Designing a minibinder against an ESAT-6-like protein

Target, an ESAT-6-like protein from Mycobacteriaceae: MDHLKVDPDVAFNTSRSVSNDAVELHEQLDSLQHDWDNLSRGWSGAASSAYSPLWAEWLDGATTLVDTLEELSRKVAAAAAQYVDQDGSAAASIDSTAVDLGL

Starting binder: MKKKKKEKKEKIIKELEEDAKNISDPFEGLFDDIKIKIDSFKKALKKPFKDGKSLEILIEELDDLIYLLYLLVDLANDFIKKFKKKIEKLKK

All structures and binding effects described here are computed predictions, not experimental measurements.

1. In the model, does the binder substitution A76S tighten or loosen the complex? Prediction: It loosens it greatly. A76, on the binder's second helix, nestles against target L32, W55 and W58, while the serine variant cannot be placed reliably. A slightly larger, polar side chain probably suits this hydrophobic spot poorly. The starting design remains the running best.

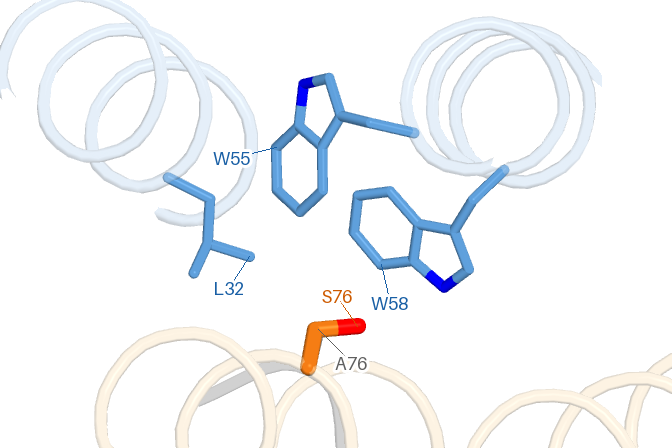
A76S beside target L32, W55 and W58, with the old side chain gray, the new one orange and target residues blue. In every panel, a dashed line is a polar contact in that particular model; a bond that most other predictions lack is treated as absent in the text.

2. Should we expect I38S to leave binding intact, or change it? Prediction: Change it, much for the worse. I38, on the first helix, rests against target T68 and L72. Serine leaves the binding arrangement uncertain, plausibly because its short, polar side chain cannot cover that surface. I38 stays.

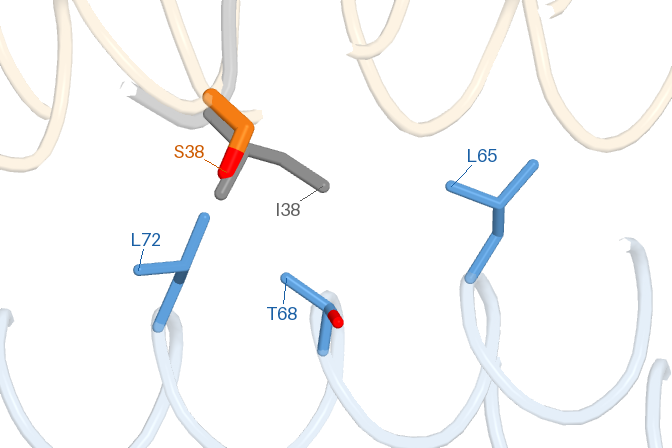
I38S with target L65, T68 and L72.

3. Is the I80G variant predicted to bind more tightly or more loosely than the running best? Prediction: Far more loosely. I80, on the second helix, meets target W36 and W55, and no dependable complex emerges without it. Glycine removes the side chain that touches these rings and may also destabilize the helix. Isoleucine is retained.

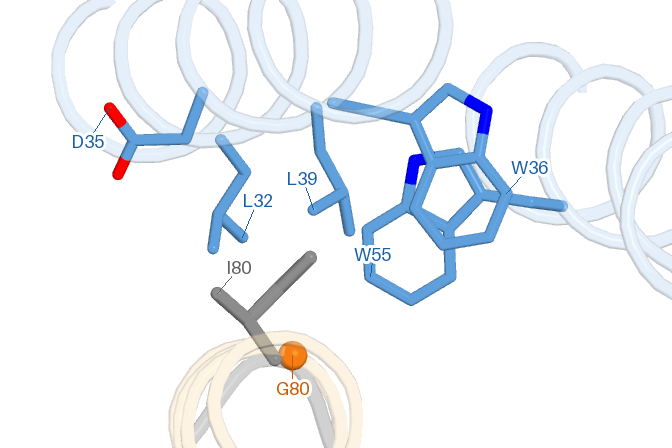
I80G among target L32, D35, W36, L39 and W55.

4. With V73K, does the modelled binder become less sticky toward the target? Prediction: Yes, much less sticky. V73, on the second helix, lies against target Q28; the lysine variant's placement is unclear. Although glutamine is polar, the site may be too enclosed for a long, charged side chain. Valine stays.

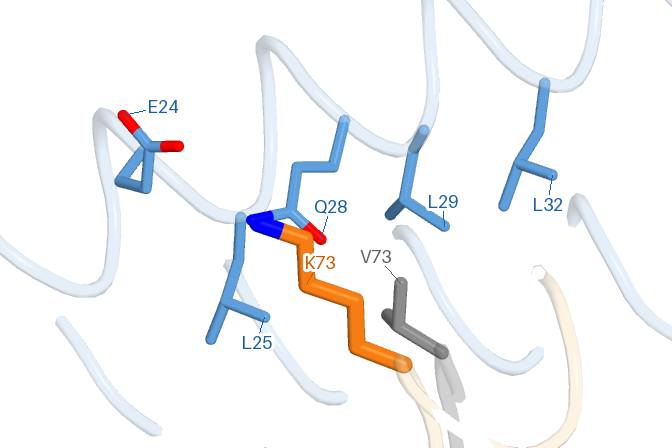
The V73K variant overlaid on the earlier design's pose, with target E24, L25, Q28, L29 and L32.

5. If we swap in I23L, does the modelled binder hold on any differently? Prediction: Yes, it loses much of its hold. I23, on the first helix, has no consistent target contact, yet the leucine variant finds no convincing binding position. The contacts do not explain this, and the substitution is dropped.

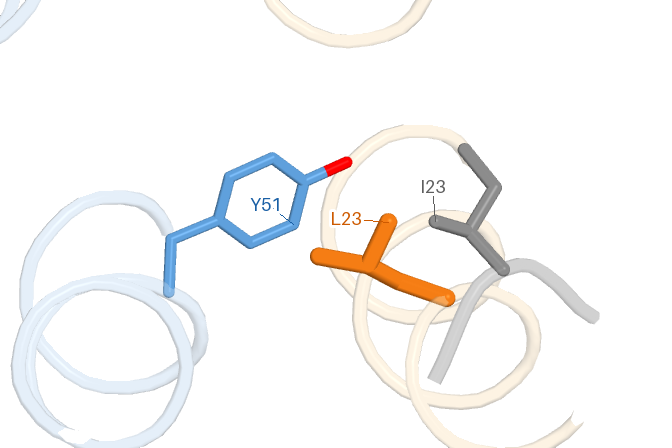
I23L near target Y51.

6. What happens to predicted affinity when L90K is introduced? Prediction: Affinity falls. L90, near the end of the second helix, leans on target W43, whereas lysine finds no lasting partner. Binder S24 gains contact with target L54, but this apparently does not compensate for the lost hydrophobic packing. L90 remains.

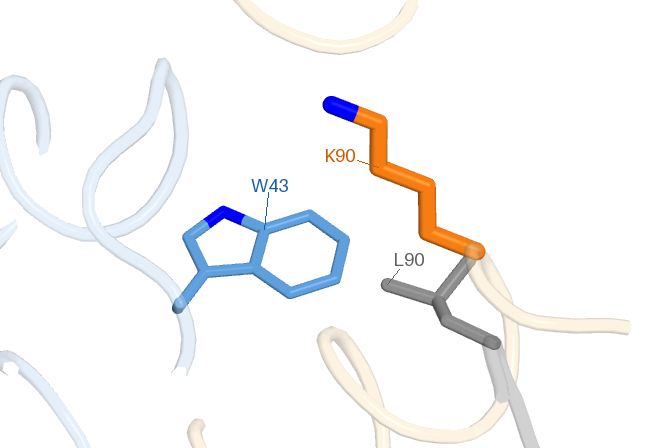
L90K beside target W43.

7. In the model, does F83T tighten or loosen the complex? Prediction: Neither; it is about as tight. F83, on the second helix, touches target W36, L39 and W43. Threonine keeps the latter two, while both it and binder F79 lose target W36. A ring seems dispensable here, but without a gain the running best keeps F83.

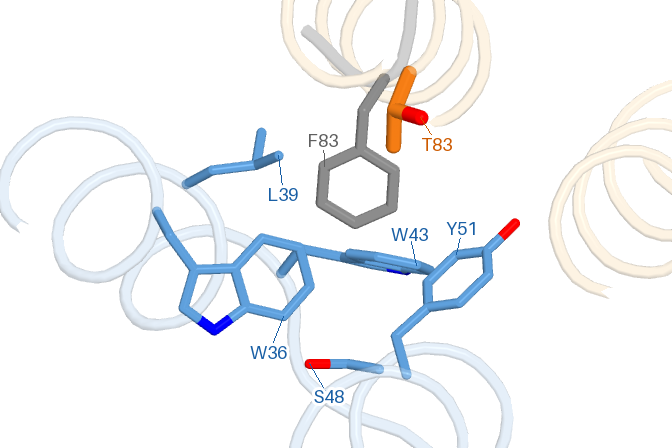
F83T with target W36, L39, W43, S48 and Y51.

8. Should we expect F31L to preserve binding, or change it? Prediction: Change it, for the worse. F31, on the first helix, spreads across target W58, G61, A62 and L65, which leucine only grazes. Binder F79 also loses target W36. The small glycine and alanine probably leave a hollow that a broad ring fills better, and F31 stays.

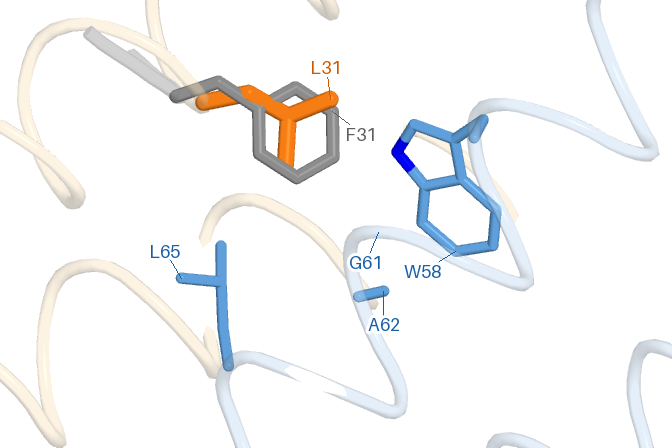
F31L with target W58, G61, A62 and L65.

9. Is the I34Y variant expected to bind more tightly or more loosely than the running best? Prediction: Much more loosely. I34, on the first helix, sits against target L65, but tyrosine yields no trustworthy arrangement. Its bulky ring and hydroxyl may not fit between the helices. The variant is set aside.

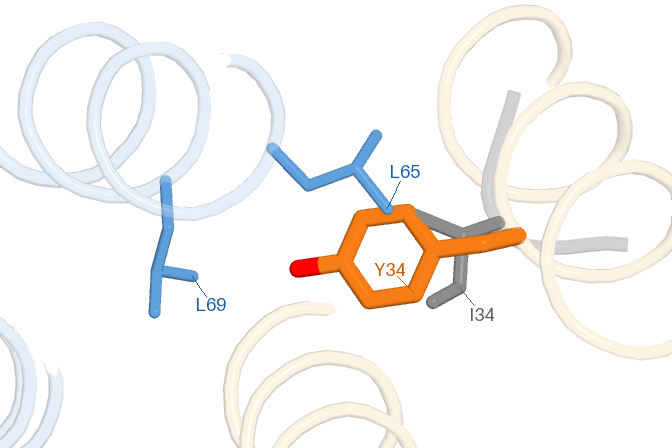
I34Y near target L65 and L69.

10. Does F31I make the modelled binder less sticky? Prediction: Yes, less sticky. At this first-helix position, isoleucine retains target L65 but gives up target W58, G61 and A62. Together with F31L, this suggests that hydrophobicity alone cannot replace phenylalanine's reach and flat shape. F31 is kept.

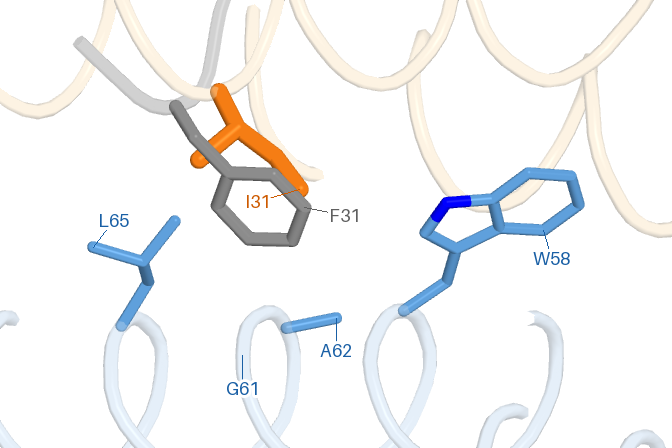
F31I with target W58, G61, A62 and L65.

11. If we swap in F79L, does the binder's predicted grip change? Prediction: Yes, it weakens. F79, on the second helix, lies among target W36, Y51 and W55, and leucine reaches only the latter two. This aromatic cluster seems to prefer a larger, aromatic partner. The starting design is still the running best.

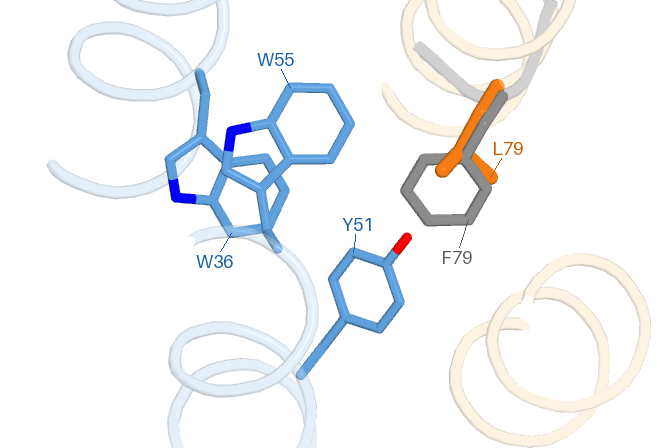
F79L among target W36, Y51 and W55.

12. What happens to computed affinity with F41V? Prediction: Affinity rises sharply. F41, on the first helix, contacts target L72 and V76; valine touches only the former. Binder L45 takes over target V76, binder F49 gains target V6 and A11, and binder L55 leaves target A79, A80 and Y83. Removing bulk apparently lets this end of the binder settle into a better fit. F41V joins the running best.

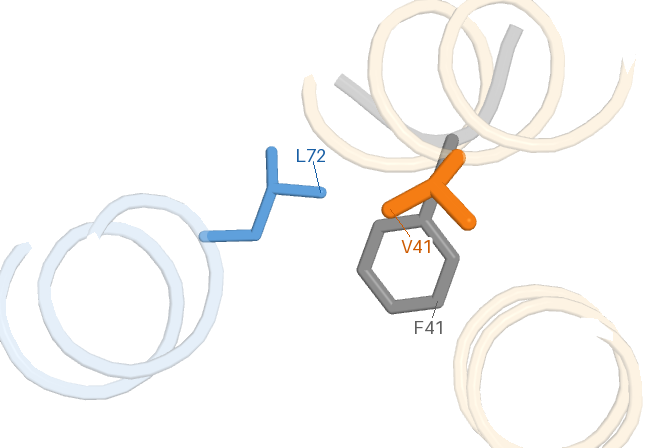
F41V beside target L72, with the earlier binder overlaid on the variant's pose.

13. In the model, does adding F49K tighten or loosen the complex? Prediction: It loosens it greatly. F49, in the loop between the binder's helices, now sits among target V6, A11, A79, A80 and Y83. Lysine merely brushes target Y83, and binder L55 trades target V6 for A11. This largely nonpolar pocket probably suits a ring far better than a charge. F49 stays.

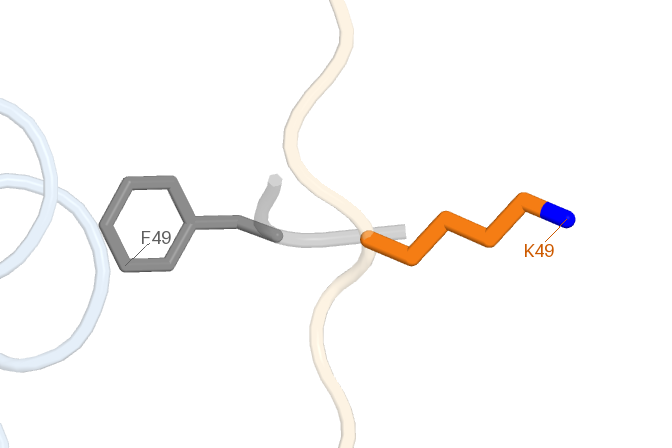
F49K, with the earlier binder overlaid on the variant's pose and no target residue near enough to draw.

14. Should we expect A76G to leave binding intact, or change it? Prediction: Change it, for the better. On the second helix, glycine only skims target L32, W55 and W58, where alanine makes contact. However, binder I23, F79 and I80 gain target Y51, L54 and W36 respectively, while binder F31 loses target A62. Given the serine result, minimal bulk here may let surrounding side chains approach more closely. The running best now carries F41V and A76G.

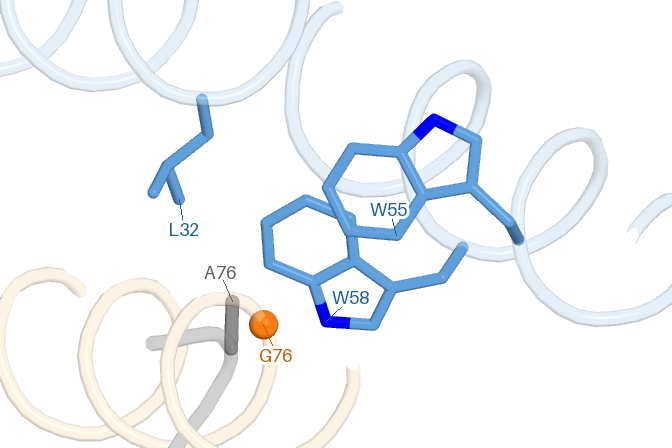
A76G beside target L32, W55 and W58.

15. Is the E17F variant predicted to bind more tightly or more loosely than the running best? Prediction: Neither; it binds about as well. E17, on the first helix, hardly reaches target A50. Phenylalanine rests on target S49 and A50, and binder S24 gains target L54. These added contacts may be too shallow to matter, and E17 is retained.

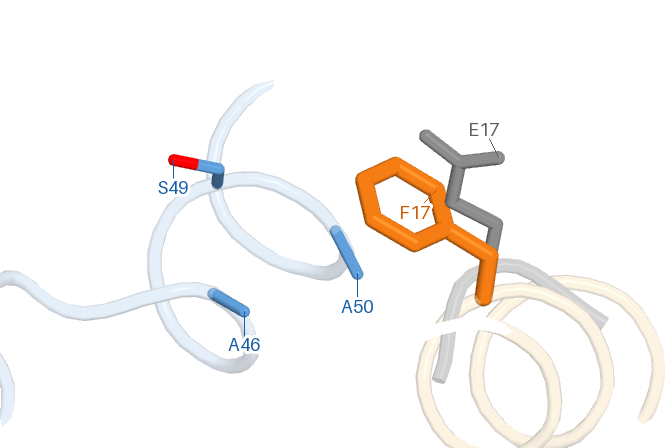
E17F near target A46, S49 and A50.

16. With G52K, does the modelled binder become less sticky? Prediction: No, about equally sticky. G52, at the start of the second helix, grazes target V6, and lysine grazes target K5 and V6, suggesting room for its charge. Binder E17 gains target A50, while binder L16, F83 and K91 lose target A46, A47 and W43 respectively. The substitution is not carried forward.

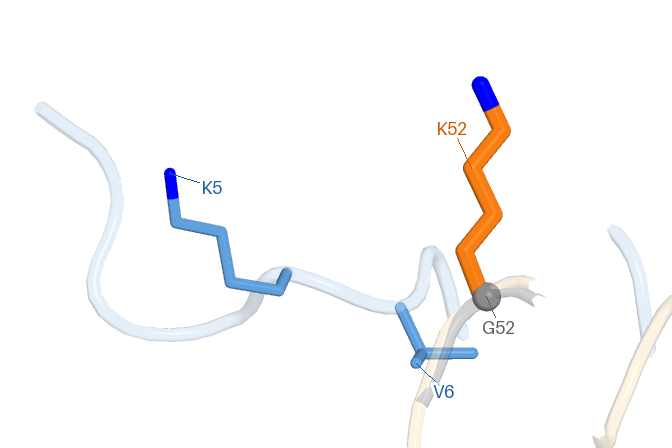
G52K beside target K5 and V6.

17. If we swap in I87V, does the modelled binder hold on any differently? Prediction: Not really. Both side chains reach target W43 from the second helix, so the smaller one seems sufficient. Binder L16 and S24 gain target Y51 and L54 respectively, without evident benefit. I87 stays.

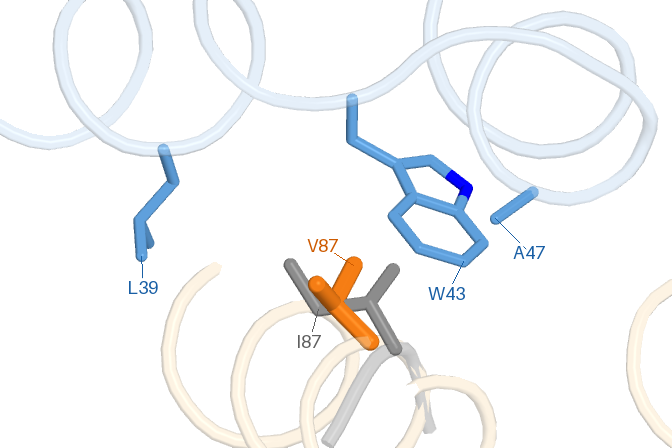
I87V with target L39, W43 and A47.

18. What happens to predicted affinity when Y70F is introduced? Prediction: Affinity holds roughly steady. Y70, on the second helix, hydrogen-bonds to target D21 and lies against target E24 and L25. Phenylalanine loses the bond but preserves the packing, while binder E17 and S24 gain target A50 and L54 respectively. The hydroxyl appears to add little, although the running best keeps it.

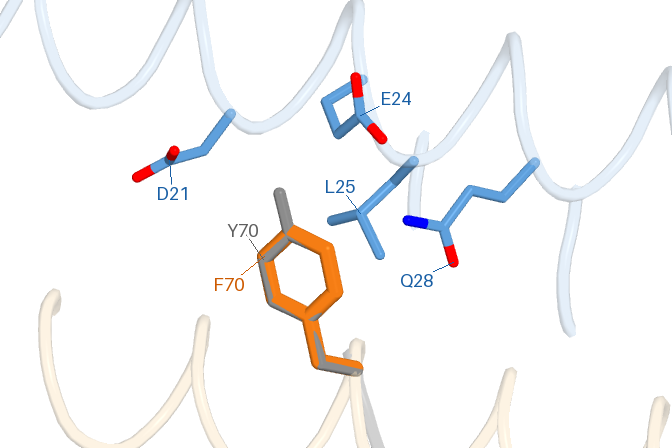
Y70F with target D21, E24, L25 and Q28.

19. In the model, does I59Q tighten or loosen the complex? Prediction: Neither, to any clear degree. I59, on the second helix, presses against target T14, and glutamine hydrogen-bonds to it instead. Threonine offers both a methyl and a hydroxyl, so one interaction plausibly replaces the other. I59 remains.

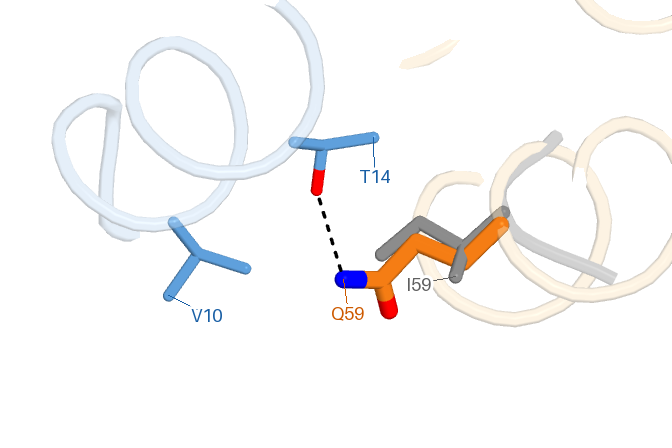
I59Q near target V10 and T14.

The best design overall carries F41V and A76G and is predicted to bind far better than the starting binder, with a confidently modelled interface.

Final binder: MKKKKKEKKEKIIKELEEDAKNISDPFEGLFDDIKIKIDSVKKALKKPFKDGKSLEILIEELDDLIYLLYLLVDLGNDFIKKFKKKIEKLKK

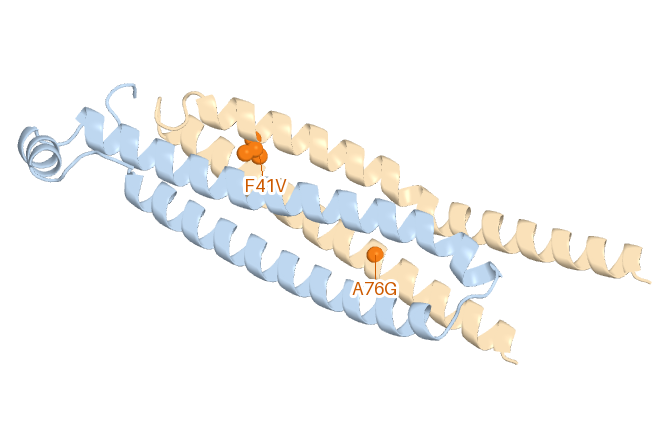
The whole final complex, with the target pale blue, the binder pale orange and the F41V and A76G sites as orange spheres.

Against this target, the predictions favor a long, mostly hydrophobic face formed by both binder helices and their connecting loop. Phenylalanine is preferred at binder position 31, over target W58, G61 and L65; at 49, in the pocket that includes target V6, A11 and Y83; and at 79, among target W36, Y51 and W55. Binder I34, I38, V73, I80 and L90 supply aliphatic packing worth preserving, and binder I23 is favored even over the similar leucine.

Fit seems to matter more than size: the predictions favor valine over phenylalanine at binder position 41 and, with that valine present, glycine over alanine at 76. They are largely indifferent to the substitutions tried at binder positions 17, 52, 59, 70, 83 and 87, including those that add or remove a hydrogen bond. In the binder, they disfavor lysine at 49, 73 or 90, serine at 38 or 76, tyrosine at 34, glycine at 80, and aliphatic replacements for the rings at 31 and 79.